Q: What surface of the target does the binder cover?

A: A largely helical face of PTS lactose/cellobiose transporter subunit IIA from Enterococcus avium, where hydrophobic side chains lie among charged and polar ones. All structures and binding outcomes here are computed predictions, not assay measurements.

Q: The target sequence is: MRKQMEAIQAAKAGNMGQADSKIHDAEQAIVEAHHSQTDMLTKEAQGEKTEITLLTVHSQDHLMTSIAFCDLAKEVIGLYDYLQRS

The starting minibinder, 87 residues long, is: SEQEEIYRGQTEVLELIIEVAERVAPDEPAGKRVIRRSQELARRLRRLVASGDEASPAANAAINAEWRRLNPAAIPLIRRFLRENGA

Computed backbone of the complex, before any changes:
């Protein structure tokens, strides 16, 4: 969630290009995290024992929250853009 | 701390969501629900910032779950506001 908050703060400061860049970075990080989880599931299906722990469950929750918050952050950036033009 | 600044940022976003919902849907059940949920989450975050304590893993998971519920409800209201008032 840190990247999305940084993007929102950039928009609040009037830096819309920086806000968009930080959202792009956050989306890229989500893609990379999704690949890591897919790799972990593939290894378990192949019979490798992986450490499925509270850390793994927390990573899944963090990923799902990050996906949803990116969508909200884009709308909030638009809201700051509107407020600064009004 | 970095975590406190994140909580403050989240609180500011919730305050914006409340203003938007009050403007575009104050009498609609969807708008009232967003206002109530946003107010409750903002109060929780303000308590964490005021205490200086880091939230436990369970408390952070609960905060994240509230955001997951709030996001799909808040997005349409912000979009409606921008359609009616912006470009």
């Amino acid at each position: 969630m840190r990247k999305q908050m940084e993007a929102i703060q950039a928009a609040k400061a009037g830096n819309m290009g920086q806000a968009d860049s930080k959202i792009h970075d956050a989306e890229q990080a989500i893609v990379e995290a999704h690949h890591s989880q897919t790799d972990m599931l593939t290894k378990e299906a192949q019979g490798e024992k992986t450490e499925i722990t509270l850390l793994t469950v927390h990573s899944q929750d963090h990923l799902m929250t990050s996906i949803a918050f990116c969508d909200l952050a884009k709308e909030v950036i638009g809201l700051y853009d509107y407020l600064q033009r009004s | 701390s970095e975590q406190e600044e994140i909580y403050r940022g989240q609180t500011e976003v919730l305050e914006l969501i409340i203003e938007v919902a009050e403007r575009v849907a104050p009498d609609e059940p969807a708008g009232k629900r967003v206002i109530r949920r946003s107010q409750e989450l903002a109060r929780r975050l303000r308590r964490l910032v005021a205490s200086g304590d880091e939230a436990s893993p369970a408390a952070n998971a609960a905060i994240n779950a509230e955001w997951r519920r709030l996001n799909p409800a808040a997005i349409p209201l912000i979009r409606r506001f921008l359609r009616e008032n912006g470009a």

How do they meet?

A: Through the binder's first and third helices. Each trial alters the incumbent, the best binder so far, and its changes carry forward only if it ranks higher.

Q: What do F81V and L82I do to the starting binder?

A: In helix 3, both original residues rest on target L79 and Y82, and L82 also meets target G78. Predicted binding is weaker. The replacements reach only target L79, suggesting that these beta-branched side chains cover the patch less well.

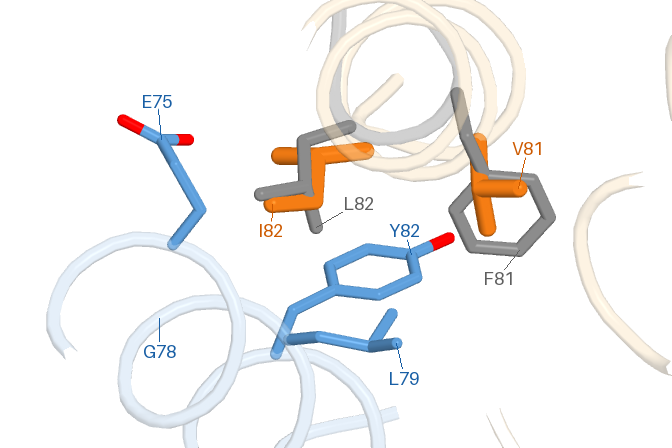
Binder changes F81V and L82I near target L79 and Y82, with old side chains gray, new ones orange and target residues blue. Only one of the repeated predictions is pictured each time, with dashes for its possible hydrogen bonds; the text counts only contacts that most of the models share.

Q: What about A74F with I78W?

A: In helix 3, A74 grazes target L72 and I78 lies against target E75. The variant ranks far lower, with no reliable placement on the target. Two large aromatics may crowd the interface, though neither is tested alone.

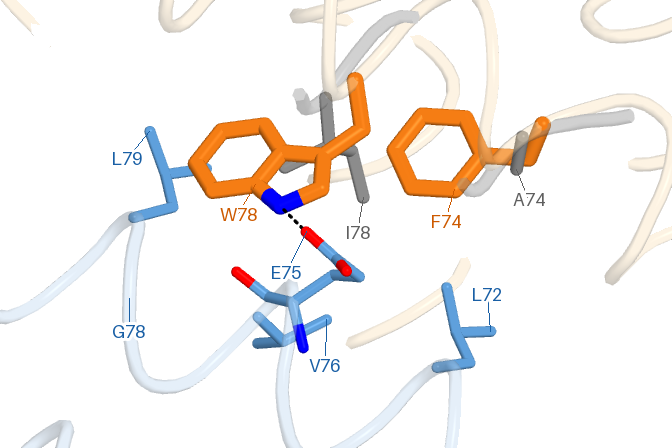
A74F and I78W beside target L72, E75 and L79.

Q: And E12L, I17R, R68E and L82F together?

A: In helix 1, E12 forms a salt bridge with target K12 and I17 touches target L72. In helix 3, R68 meets target M64 and hydrogen-bonds to target T65, while L82 covers target G78, L79 and Y82. Predicted binding is much weaker, and no dependable pose emerges. Lost polar contacts or a charge on a hydrophobic patch could contribute.

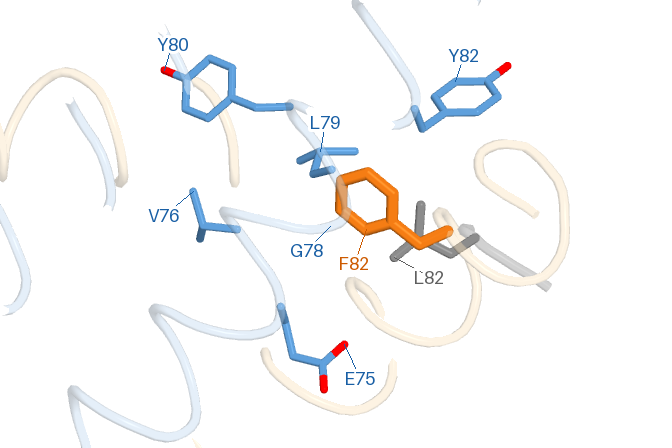
L82F, overlaid on the earlier pose, near target G78, L79 and Y82.

Q: How do V20Y and R68S fare?

A: V20, in helix 1, touches target L79, and R68 lies across target M64 and T65. The pair is predicted to be harmless, so the incumbent stays. Y20 adds target L83, while S68 keeps only the hydrogen bond to target T65. Gains and losses may cancel.

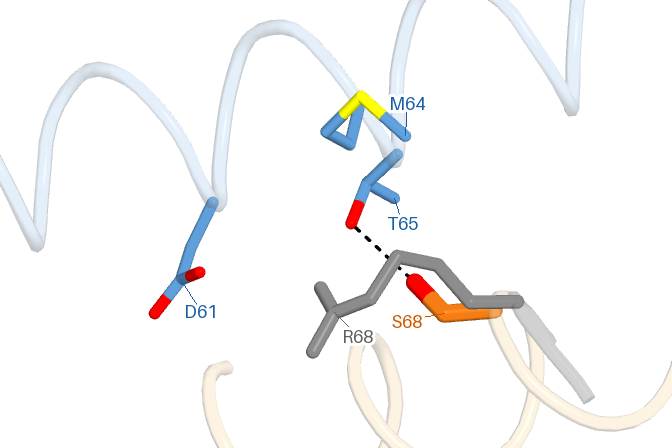
R68S beside target D61, M64 and T65.

Q: What happens with A61R and W67F?

A: Both are in helix 3, where A61 has no lasting contact and W67 sits against target M1, F69 and L72. The modelled interface improves, making this the incumbent. R61 reaches target H58, and F67 retains target F69 and L72. The longer arginine or an easier fit for the smaller ring could be responsible.

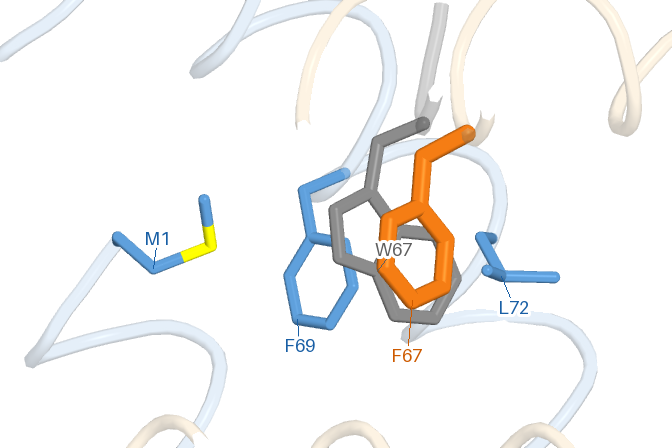
W67F with target M1, F69 and L72.

Q: What does L82A do alone?

A: Binder L82 nestles against target G78, L79 and Y82. The change is predicted to be very harmful, leaving no trustworthy pose. Alanine probably cannot fill the hydrophobic space that leucine occupies.

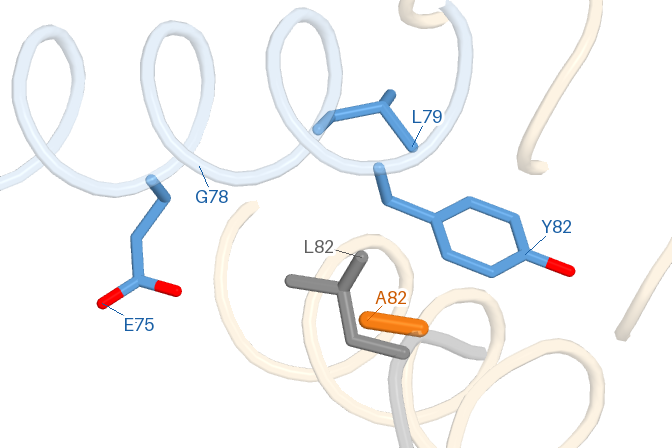
L82A beside target G78, L79 and Y82.

Q: How about G9V, V13F, R68L and G86M?

A: G9, in helix 1, skims target M5 and Q9, and V13 touches target I8, L72 and V76. R68 now bridges to target D61 and meets target M64, T65 and A68. Loop residue G86 brushes target Y82 and R85. The modelled interface deteriorates sharply. V9 and F13 both reach target F69 and M86 meets target Y82, but L68 keeps only target A68. The added packing may not repay the lost salt bridge and hydrogen bond.

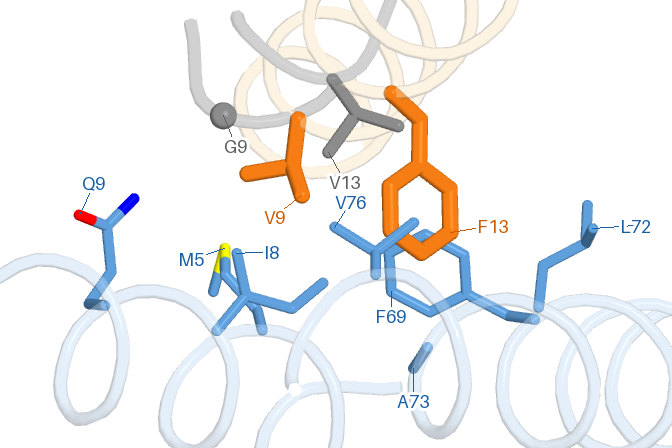
G9V and V13F among target M5, I8, F69, L72 and V76.

Q: And E28S?

A: This binder loop residue has no regular partner on the target. The ranking is essentially unchanged, and the incumbent stays. Serine finds no partner either, and binder R61 loses target H58 at no evident cost.

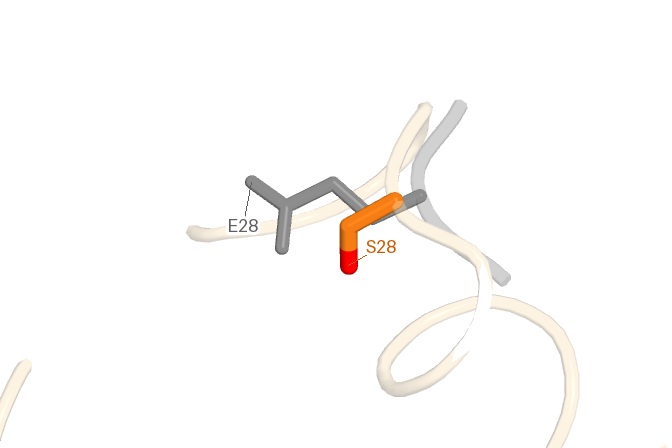
E28S, with no target residue near enough to draw.

Q: What comes of R23M, E40A, N64H and A74L?

A: Only N64, in helix 3, has a steady contact, with target T65. Predicted binding is stronger, and all four changes enter the incumbent. The pose shifts: M23, in helix 1, covers target L79, Y80 and L83, and L74 meets target L72. H64 touches target D61 and H62 and hydrogen-bonds to target T65, while A40, in helix 2, stays clear. The new contacts plausibly outweigh the lost salt bridges to target R2 and K12, but no single change can be credited.

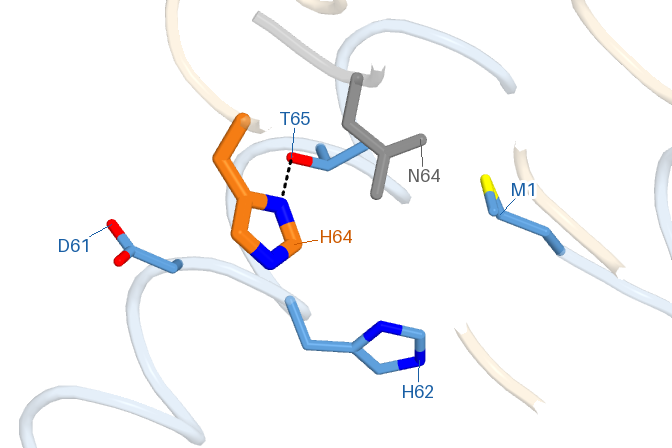
N64H near target D61, H62 and T65.

Q: What about I17L with I78W?

A: I17 leans on target L72, and I78 on target E75. This variant ranks far lower and cannot be placed with confidence. Both trials containing I78W end this way, casting suspicion on tryptophan's bulk without isolating it.

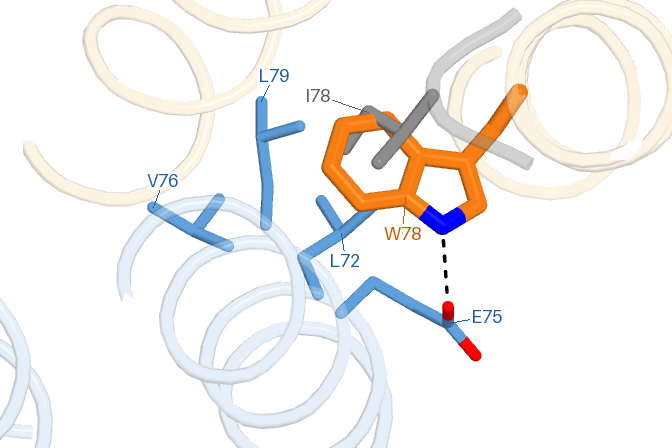
I78W beside target L72, E75, V76 and L79.

Q: How does A42L fare?

A: A42 sits in helix 2, with no stable target contact. The change is predicted to be harmless and is not kept. Leucine also stays off the target, which probably explains why.

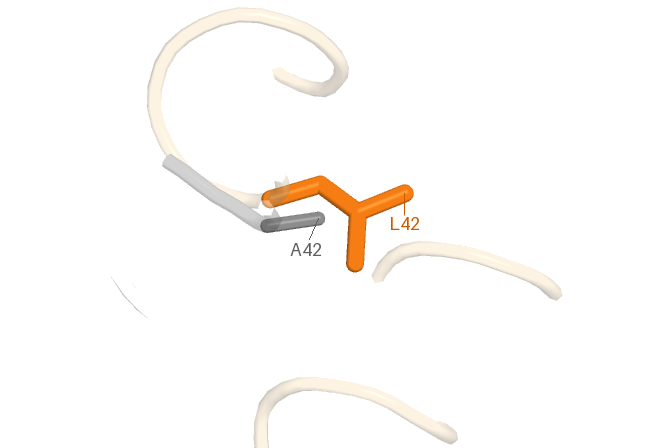
A42L, with no target residue within drawing range.

Q: And M23R, R61A, F67W and L74E?

A: M23 covers target L79, Y80 and L83, and R61 now touches target V57 and bridges to target D61. F67 meets target M1 and T65, and L74 meets target L72. Predicted binding is far weaker. R23 and A61 disengage, W67 lies on target M1, F69 and L72, and E74 sets a charge against target L72. Losing both hydrophobic cover and a salt bridge is a likely cause.

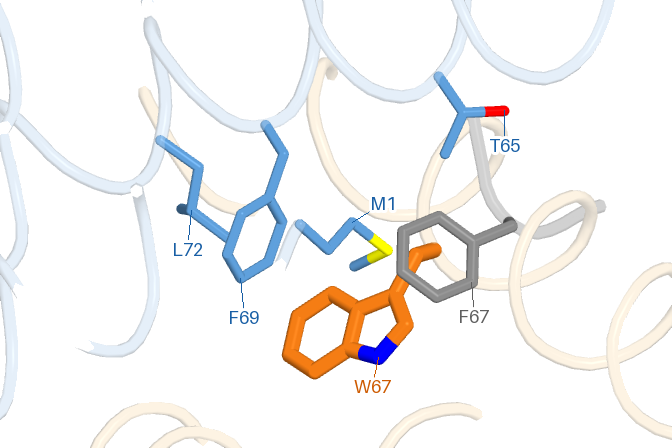
F67W with target M1, T65, F69 and L72.

Q: What do Y7K, A40R, H64N and A87S do?

A: Binder Y7 and A40 lack steady partners. H64 engages target D61, H62 and T65, and the terminal A87 touches target Y82. The modelled interface deteriorates. N64 hydrogen-bonds to target D61 but gives up the other two partners, while K7, R40 and S87 hold nothing. Binder M23 also loses target L79 and L83, so thinner packing at several sites may be to blame.

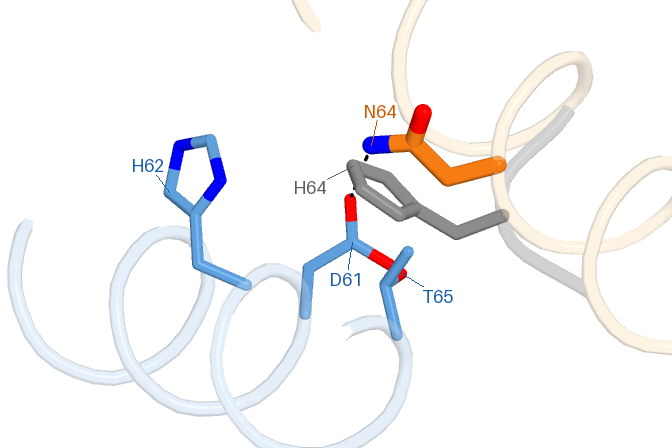
H64N near target D61, H62 and T65.

Q: What about R61N and I75Y?

A: R61 contacts target V57 and pairs with target D61, while I75, also in helix 3, lies on target D71, L72 and E75. Together the changes are predicted to be very harmful. N61 loses contact, whereas Y75 keeps its neighbours and adds a hydrogen bond to the backbone of target L72. The missing charge or the ring's bulk may outweigh that bond.

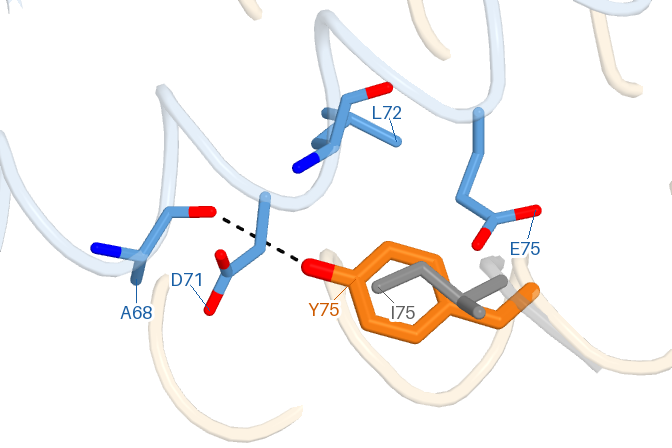
I75Y against target D71, L72 and E75.

Q: And A59G?

A: A59, in helix 3, makes no persistent target contact. Predicted binding holds level, and the incumbent stays. Glycine makes none either, and its flexibility seems tolerated here.

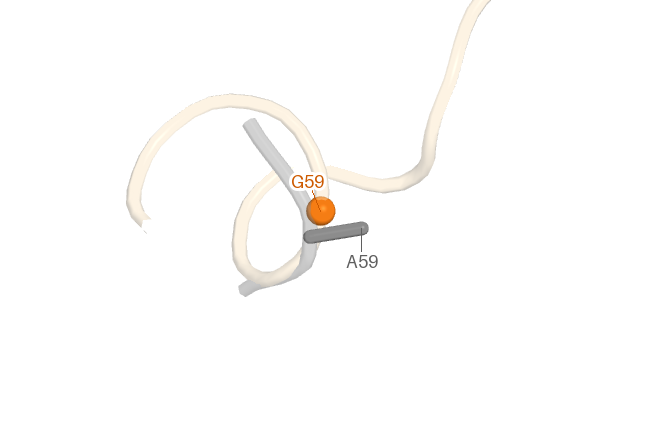
A59G, with no target residue close enough to show.

Q: What happens with E19A and N85I?

A: E19, in helix 1, forms a salt bridge with target K12. N85, in helix 3, rests on target Y82 and makes a backbone hydrogen bond with it. The modelled interface deteriorates greatly. A19 loses contact, I85 only grazes target Y82, and the pose shifts. The original polar contacts may help hold the binder in register, since renewed salt bridges from binder E2 and E12 do not compensate.

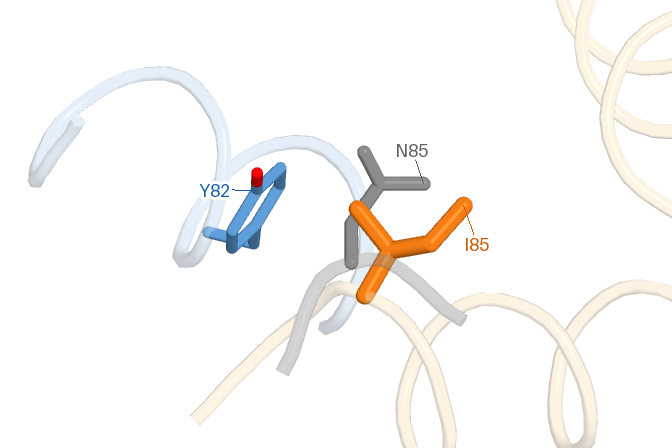
N85I beside target Y82.

Q: How does P72V fare?

A: P72 lies within helix 3, without a steady target partner. The variant ranks higher and becomes the incumbent. V72 has no partner either, but binder H64 gains packing on target T65 and binder R68 on target A68, while some helix 1 contacts lapse. The contacts do not clearly explain the gain; removing a proline may let the helix form more regularly.

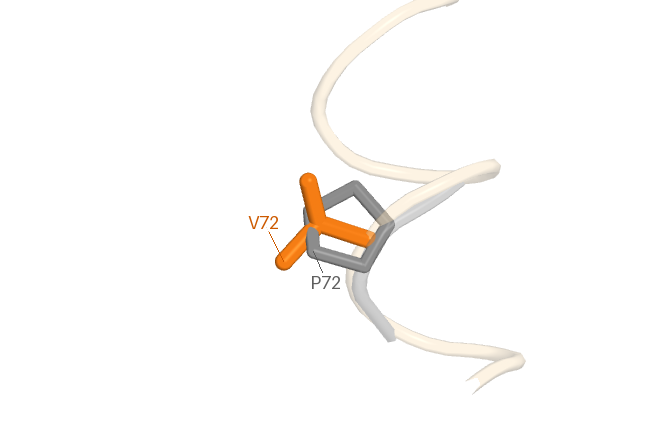
P72V, with no target residue near enough to appear.

Q: And R79K?

A: R79, in helix 3, lies against target E75 and forms a salt bridge with it. The variant ranks about the same, so arginine stays. Lysine keeps the packing without the bridge, suggesting that this charge pair adds little.

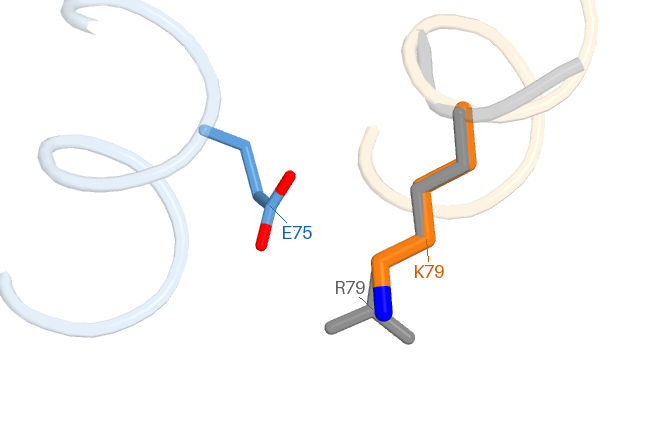
R79K beside target E75.

Q: Which design is best overall?

A: The one carrying R23M, E40A, A61R, N64H, W67F, P72V and A74L. It ranks far higher than the start, and its interface is predicted with confidence.

Its sequence is: SEQEEIYRGQTEVLELIIEVAEMVAPDEPAGKRVIRRSQALARRLRRLVASGDEASPAANRAIHAEFRRLNVALIPLIRRFLRENGA

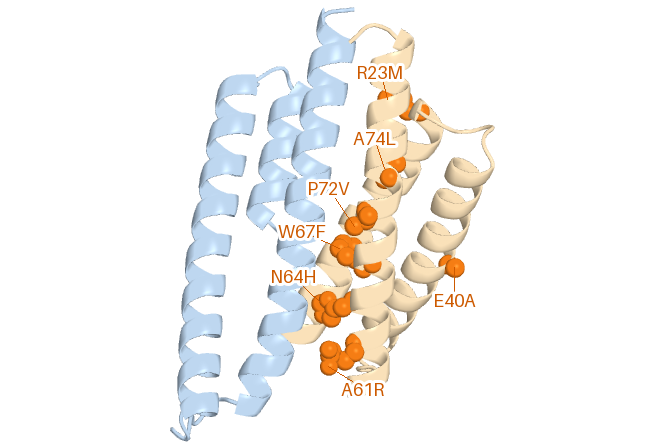
The final complex, with the target pale blue, the binder pale orange and side chains that differ from the start as orange spheres.

Q: What does this target want from a binder?

A: The predictions favor moderately sized hydrophobic side chains along its nonpolar stretch: binder V13 and L16 on target F69, I17 and L74 on target L72, M23 on target L83, and F81 and L82 on target L79 and Y82. Leucine at binder position 82 has the clearest individual support.

They also favor polar partners around that stretch: a positive R61 for target D61, hydrogen bonds from H64 and R68 to target T65, a negative E19 for target K12, and N85 against target Y82. These preferences, like that for phenylalanine at binder position 67, rest on grouped changes. Valine over proline at binder position 72 is supported on its own.

The predictions argue against shrinking binder L82 and, less certainly, against large aromatics at binder positions 75 and 78, charges at 17, 23 and 74, and giving up the salt bridges to target D61 and K12.